Mutating a minibinder against a Clostridium sporogenes collagen-like protein

The target is a collagen-like protein from Clostridium sporogenes, or possibly one domain of it: MICIPTCGRCTCPCGVTGPTGPQGITGPTGPQGVTGPTGPQGITGPTGPLVTANNARITNAAIQTVDTGDPVSLSTNNVINGTAISHTPGTPFIILEPDQTYYASYEAASNLGNAGQGSVILQFNLNGSLVGGTQSEFSNLQSLNLPASSRFSLSSAAVFNTPGGAPSVLTLSNASGHPITVEGANVNIIKLE

The starting design is a 63-residue minibinder: MSLIEIDGPLKEDWLLYVIRKKYPDFKDIKEELFKKPGWTPTVIKFKGSSPDKDMYIFILTKN

A model of the two together, with the target as the first chain:
């Protein structure tokens, strides 16, 4: 079958003229129409798995002393997938791409040091400022006779957005007002759409 | 340690420097980072337990 050049790659049906447009059979104009609730149709949605493409687990199994206001150091990149989350082992700074949405959680064991009294407060900071709702605290403000080796698990999580314009720095930080010890720091981060 | 450059698995379009106020070359390094040609700085201050423990994080984004 020879097609007129204007058709180019047409798959002209056997012996028939020009492309007949795919239609006709669209059946009953029953417009079942489709009133209002017709969601935005059309394309296959964005590739679903992209949500899990950027994730990380970053840890430090060792005991460390952390001054108040200072971030917890992280020694190990157990998992880093994708490029939206970066971390150099041995530093406390987790680098996040701008203008994105992340889920992050932390867990660590801490103690009050030799005194066994007072508060331990950990939090996420983004660019040096508290990520709201991520403070976790253990306090021994009464004279509980806790062994000096007592350790308490502290954890929290949040979903948050990073600002546009430049990468952001996420830290797990000591907000206790005094030095604390931290062991087994464990930070997980997943980029959401 | 007055200057730490982190250039490992980070993106090639930006650099991270961490400097502490207590070191004698702090002012010169800070000035150099603010004026580095071809790069735009973003500065994050981490407040320490005393002023000499403050840390400054410079993120330089390539123009």
């Amino acid at each position: 079958m020879i097609c007129i050049p204007t058709c180019g790659r047409c798959t002209c049906p056997c012996g028939v003229t020009g492309p007949t447009g795919p239609q006709g059979i669209t059946g009953p104009t029953g417009p079942q129409g489709v009133t209002g609730p017709t969601g935005p149709q059309g394309i296959t949605g964005p590739t679903g798995p992209l949500v899990t493409a950027n994730n990380a687990r970053i840890t430090n199994a060792a005991i460390q002393t952390v001054d108040t206001g200072d971030p917890v150091s992280l020694s190990t990149n157990n998992v880093i997938n994708g490029t939206a989350i970066s971390h150099t082992p041995g530093t406390p700074f987790i680098i996040l791409e701008p203008d994105q949405t992340y889920y992050a959680s932390y867990e660590a064991a801490s103690n009050l040091g030799n005194a066994g009294q007072g508060s331990v407060i950990l939090q996420f900071n983004l660019n040096g400022s508290l990520v709201g709702g991520t403070q976790s605290e253990f306090s021994n403000l009464q004279s509980l006779n806790l062994p000096a080796s007592s350790r308490f698990s502290l954890s929290s999580a949040a979903v948050f957005n990073t600002p546009g314009g430049a990468p952001s720095v996420l830290t797990l930080s000591n907000a206790s007002g005094h030095p604390i010890t931290v062991e087994g720091a464990n930070v997980n981060i997943i980029k959401l759409e | 340690m007055s200057l730490i450059e982190i250039d490992g698995p980070l993106k090639e379009d930006w650099l991270l420097y961490v400097i502490r106020k207590k070191y004698p070359d702090f002012k010169d390094i800070k000035e150099e980072l603010f004026k580095k040609p071809g790069w735009t700085p973003t500065v994050i201050k981490f407040k320490g337990s005393s002023p000499d423990k403050d840390m400054y994080i410079f993120i330089l984004t390539k123009n």

All structures and binding outcomes here are computed predictions, and none comes from an assay.

The binder lays a four-stranded sheet against the target. Binder Leu10, Trp14 and Leu16 gather around target Ile95, while binder Val18, Phe46 and Ile57 meet target Phe93, and binder Ile44 rests on target Asn127 and Val169. Binder Lys11 and Lys53 form salt bridges with target Glu97 and Asp67, respectively. Each variant is made from the best design so far, called the reference, and compared with it. All mutations are in the binder.

K11S/L16A/V18T changes the lysine that meets target Thr83 and Glu97, the leucine on target Ile95 and the valine on target Phe93. Predicted affinity falls. The variant cannot be placed reliably, so its contacts are unknown. Losing a charge and some nonpolar surface may both matter.

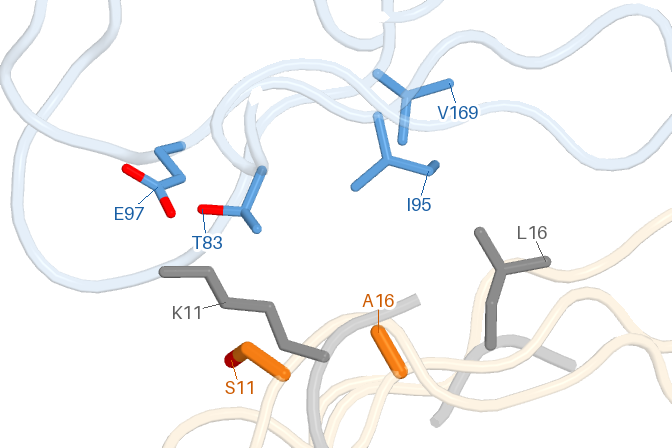
K11S and L16A near target Thr83, Ile95, Glu97 and Val169, with old side chains gray, new ones orange and target residues blue. Each close-up shows one of several predicted models, with close polar atoms joined by dashes; some don't hold up in repeat predictions, and the text doesn't count them.

G8S adds a small polar side chain in the first strand, where Gly8 has no stable contact with the target. Predicted binding is essentially unchanged, and the mutation is not kept. Ser8 finds no lasting partner either, which may explain the indifference, although binder Ser49 settles against target Thr68.

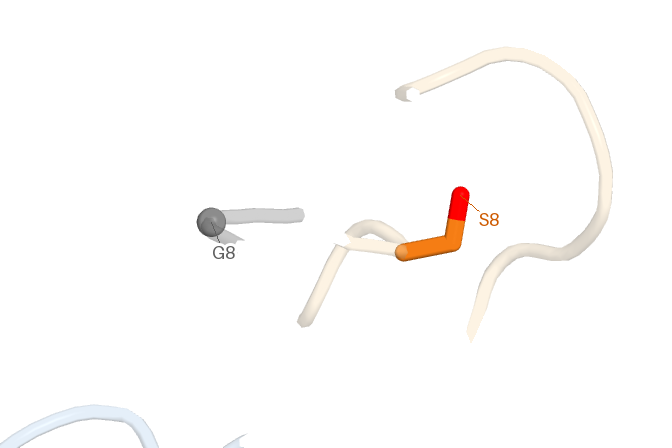
G8S, with the old binder laid onto the new pose and no target residue near enough to draw.

L10I/L16H/I44L alters Leu10, which lies on target Ser86 and Ile95, Leu16, also on Ile95, and Ile44, on target Asn127 and Val169. The variant underperforms in silico. No dependable pose emerges. A polar histidine may suit target Ile95 poorly, but the altered branching at the other positions could also contribute.

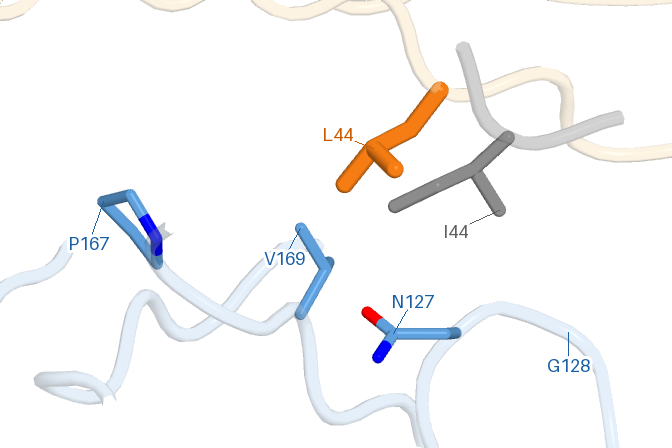
I44L beside target Asn127, Gly128, Pro167 and Val169.

W14L/V18F/S49Y shrinks the tryptophan on target Ile95 and Pro167, enlarges the valine on target Phe93, and replaces a loop serine that grazes target Thr68. This is a much poorer predicted binder, with no well-defined placement. One possibility is that binder Phe18 crowds target Phe93, though the mutations are not separated here.

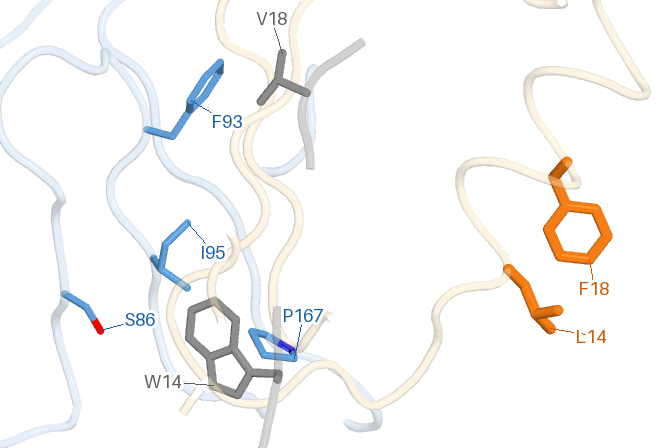
W14L and V18F laid onto the earlier design's pose, with target Ser86, Phe93, Ile95 and Pro167.

K11T alone replaces the lysine that leans on target Thr83 and pairs with target Glu97. Predicted affinity drops, and the binding mode becomes uncertain. Threonine is short and uncharged, so loss of the salt bridge is the likely cause.

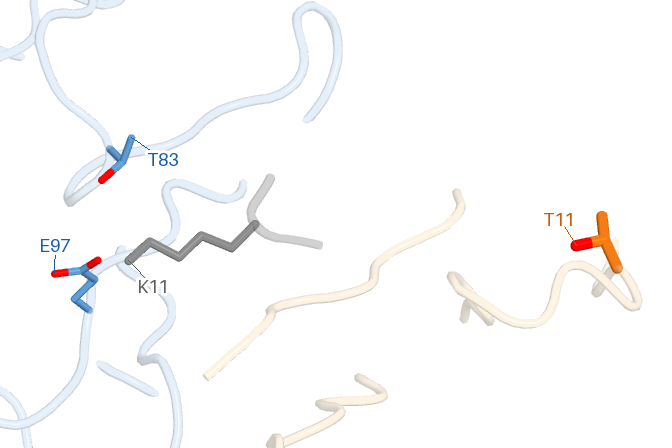
K11T laid onto the earlier design's pose, next to target Thr83 and Glu97.

L16A/G48A trims the leucine on target Ile95 and adds a methyl group to a loop glycine that brushes target Thr68 and Asp70. The pair underperforms in silico and yields no trustworthy pose. Alanine probably covers target Ile95 less well, although an effect on the binder loop cannot be excluded.

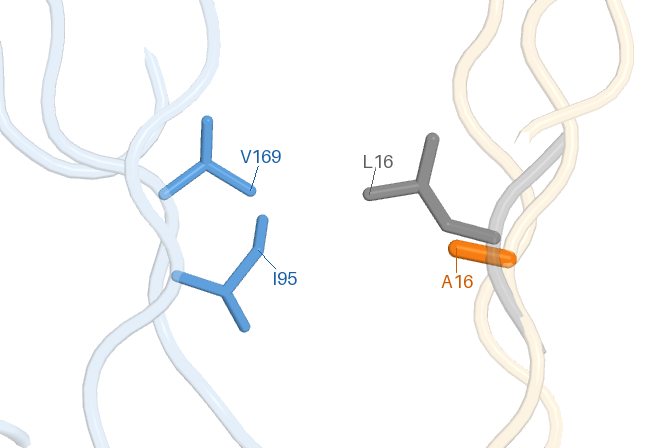
L16A laid onto the earlier design's pose, near target Ile95 and Val169.

I57N puts an amide in the fourth strand, where Ile57 sits against target Phe93 and Val169. The result is a poorer predicted binder whose position on the target is unresolved. Burying asparagine there would plausibly cost it its water without supplying hydrogen-bond partners.

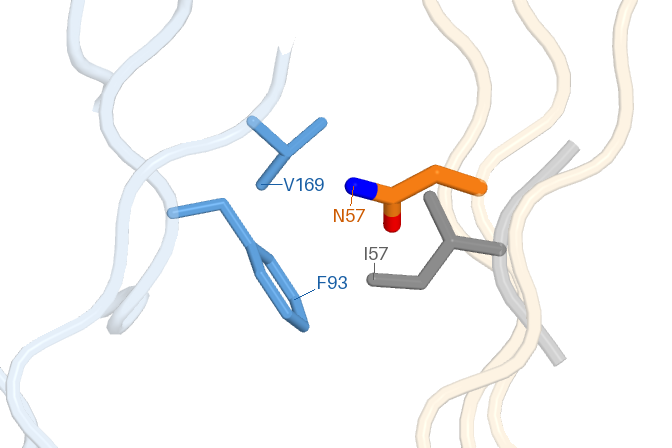
I57N facing target Phe93 and Val169.

L10F/I44V/F46Q changes the leucine on target Ser86 and Ile95, the isoleucine on target Asn127 and Val169, and the phenylalanine on target Phe93, Gly128 and Thr171. Predicted affinity falls, and no contacts can be assigned with confidence. Reduced nonpolar surface on the third strand or extra bulk at position 10 could be responsible.

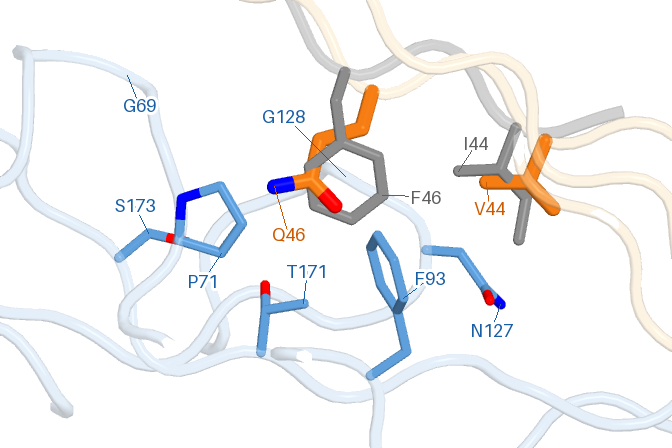
F46Q and I44V among target Pro71, Phe93, Asn127, Gly128 and Thr171.

P9L replaces a first-strand proline that only skims target Ser86. The variant performs about the same in silico, so the starting design remains the reference. Leu9 makes no persistent contact, suggesting that its added nonpolar surface goes unused.

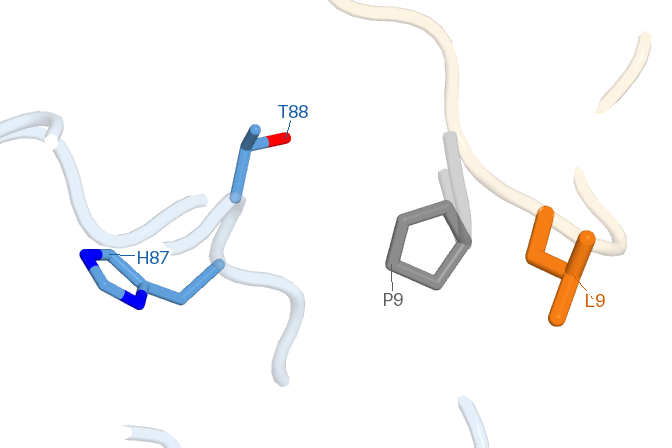
P9L near target His87 and Thr88.

I6Y/I57V exchanges the isoleucine on target Thr88 for tyrosine and shortens the one on target Phe93 and Val169. Predicted affinity rises sharply, and this becomes the reference. Tyr6 lies against target Gly90 and Thr91 and hydrogen-bonds to the Gly90 backbone. Val57 retains target Phe93, while binder Ile44 gains target Ser168. Tyrosine's reach and hydroxyl appear to suit this target loop, and valine stays nonpolar where asparagine did not, but neither mutation can be credited alone.

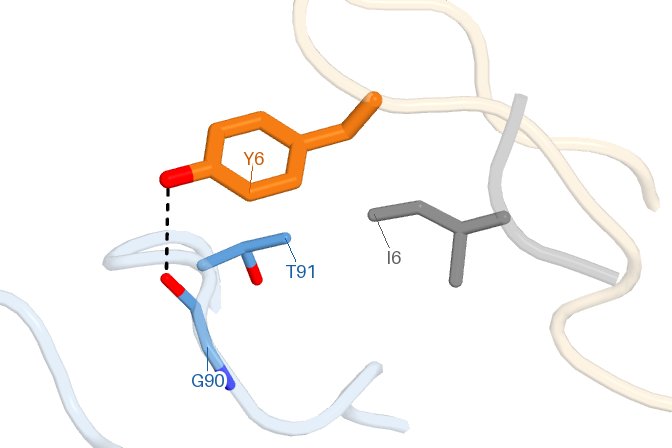
I6Y at target Gly90 and Thr91, with the old binder laid onto the new pose.

K11R swaps one positive side chain for another. In the reference, Lys11 touches target Thr83, hydrogen-bonds to its backbone and pairs with target Glu97. Predicted affinity holds level, and lysine stays. Arg11 reproduces these interactions, although binder Thr42 loses target Pro167 and binder Ile44 loses target Ser168. Set beside K11T, this suggests that length and positive charge are what count.

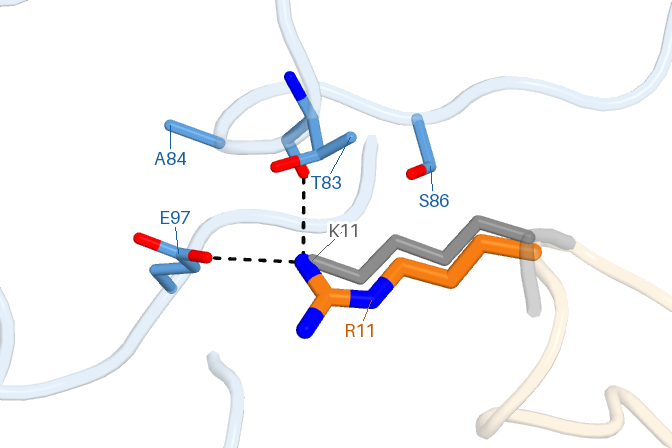
K11R with target Thr83, Ala84, Ser86 and Glu97.

W14L reduces the second-strand tryptophan, which now spans target Ile95, Glu97 and Pro167. The variant is a poorer predicted binder. Leu14 reaches only Ile95, and binder Lys11, Thr42 and Ile44 lose packing against target Thr83, Pro167 and Ser168, respectively. New contacts from binder Leu10 to target His87 and binder Ile59 to target Val169 apparently do not compensate in this background.

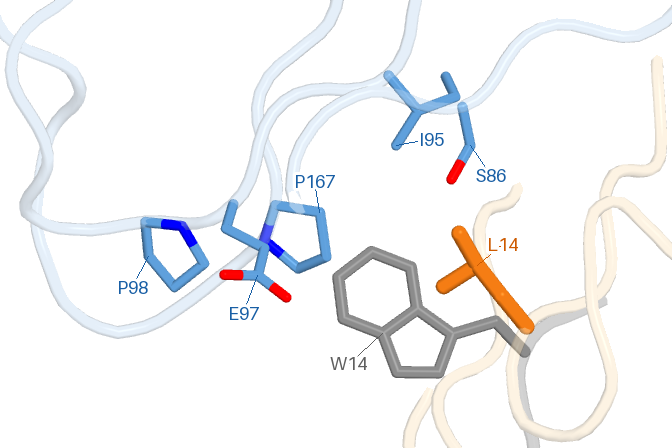
W14L among target Ser86, Ile95, Glu97, Pro98 and Pro167.

L10Y/K11L/I44E replaces the leucine on target Ser86 and Ile95, the lysine at target Thr83 and Glu97, and the isoleucine on target Asn127, Ser168 and Val169. Predicted affinity falls steeply, leaving no credible pose. Leucine cannot form the salt bridge, glutamate would bring a charge against target Val169, and tyrosine may be too large, so several penalties could combine.

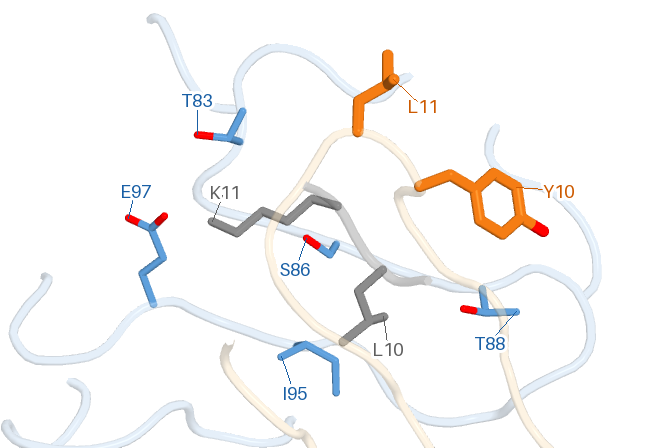
L10Y and K11L laid onto the earlier design's pose, with target Thr83, Ser86, Thr88, Ile95 and Glu97.

F46I removes a third-strand ring that contacts target Phe93, Gly128, Val169 and Thr171. It outperforms the reference in silico and is carried forward. Ile46 makes only glancing contact with target Pro71, Phe93, Asn127 and Gly128, while binder Leu10 gains target His87. The contacts do not readily explain the gain. A smaller, strand-favoring side chain may let the sheet seat better.

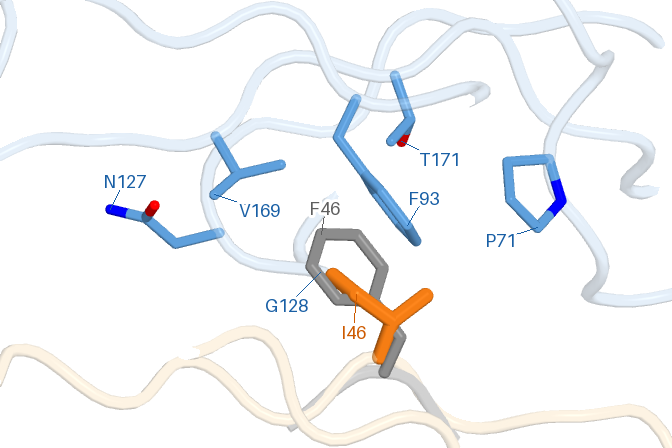
F46I surrounded by target Pro71, Phe93, Asn127, Gly128, Val169 and Thr171.

W14L/V18A/I29A shrinks the tryptophan on target Ile95, Glu97 and Pro167, the valine on target Phe93, and a helix isoleucine with no regular target contact. This is a better predicted binder, and all three mutations enter the reference. Leu14 just grazes target Ile95 and Pro167, and Ala18 still meets target Phe93. Binder Tyr6 gains target Pro92, binder Leu16 gains target Phe93, and the backbone of binder Pro9 hydrogen-bonds to target Thr88, though binder Thr42 loses target Pro167. Since W14L alone underperformed, its effect seems to depend on context, or the other mutations outweigh it. Less bulk at position 18, with Ile46 already present, may allow a closer fit.

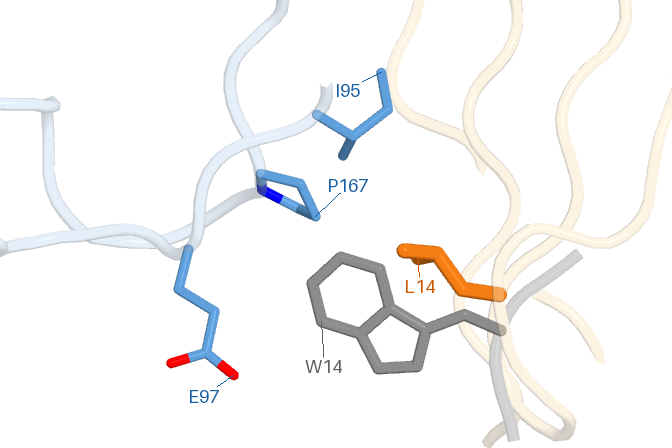
W14L beside target Ile95, Glu97 and Pro167.

G8L/L10F/I44Q changes a glycine lightly touching target Thr88, the leucine on target Ser86, His87 and Ile95, and the isoleucine on target Asn127 and Val169. The variant underperforms by a wide margin in silico. Yet Leu8 rests on target Thr88, Phe10 adds target Thr88, Thr91 and Phe93, and Gln44 adds a hydrogen bond to the target Pro167 backbone. Binder Ser49 gains target Thr68, while binder Ile59 loses target Ile95. These contacts do not account for the drop, which might reflect crowding along the first strand or a partly buried amide.

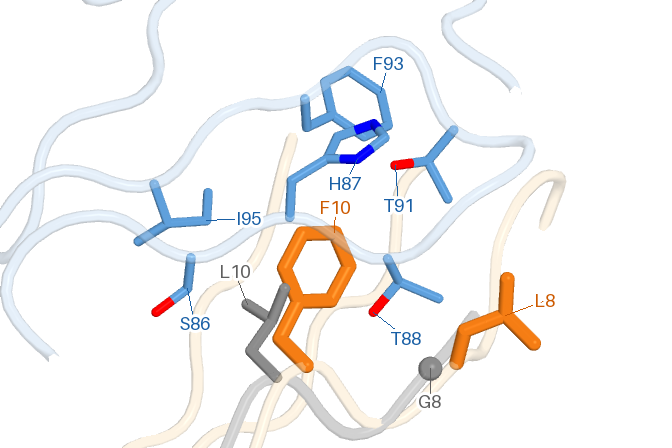
L10F and G8L with target Ser86, His87, Thr88, Thr91, Phe93 and Ile95.

L10I/I44T/G48D alters Leu10, on target Ser86, His87 and Ile95, Ile44, on target Asn127 and Val169, and Gly48, which brushes target Thr68 and Asp70. Predicted affinity falls, and the reference stands. Ile10 trades target His87 for Thr88, Thr44 loses target Val169, and Asp48 holds no steady contact. Lost nonpolar packing is a plausible cause, as is an acid placed near target Asp70.

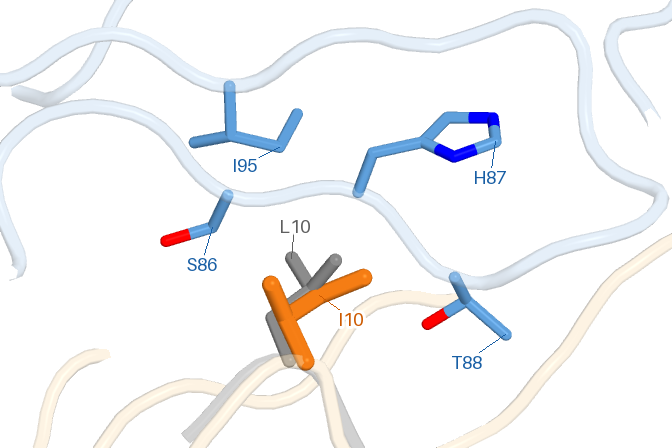
L10I next to target Ser86, His87, Thr88 and Ile95.

The best design overall carries I6Y/W14L/V18A/I29A/F46I/I57V and is a far better predicted binder than the start, with a confidently modelled interface. Its sequence is: MSLIEYDGPLKEDLLLYAIRKKYPDFKDAKEELFKKPGWTPTVIKIKGSSPDKDMYVFILTKN

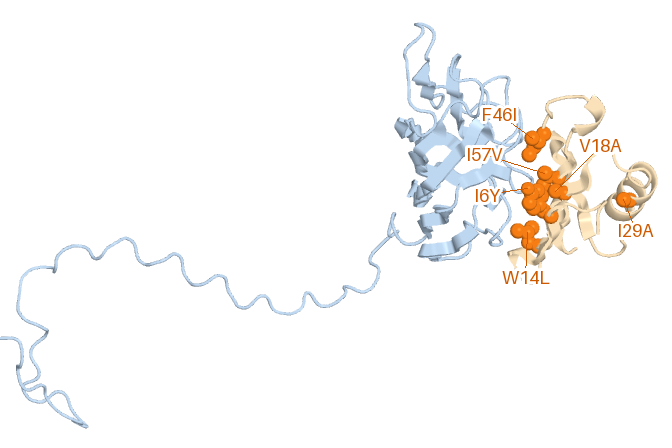
The whole final complex, with the target pale blue, the binder pale orange and side chains that differ from the start as orange spheres.

For this target, the predictions favor a nonpolar sheet face covering target Phe93, Ile95 and Val169. Target Phe93 is the hub, met by binder Tyr6, Leu16, Ala18, Ile46, Met55 and Val57. Modest aliphatic side chains suit binder positions 18, 46 and 57, though only the gain at 46 is isolated. Binder Leu10, Leu16 and Ile59 cover target Ile95, and binder Ile44 covers target Asn127 and Val169. Every variant that alters position 10, 16 or 44 underperforms, always alongside other mutations.

Around this core, the predictions favor tyrosine at binder position 6 against the target loop at Thr91 and Pro92, and lysine or arginine at position 11 for target Thr83 and Glu97. The final model also pairs binder Arg20 with target Asp70 and bonds the binder Pro9 backbone to target Thr88.

The predictions argue against removing the charge at binder position 11 or putting a polar residue at 57. With less certainty, they also disfavor polar residues at 16, 44 and 46 and aromatic rings at 10 and 18. Shrinking binder Trp14 is unfavorable alone and accepted only with other changes. Across the sheet, a close fit appears to matter more than added bulk.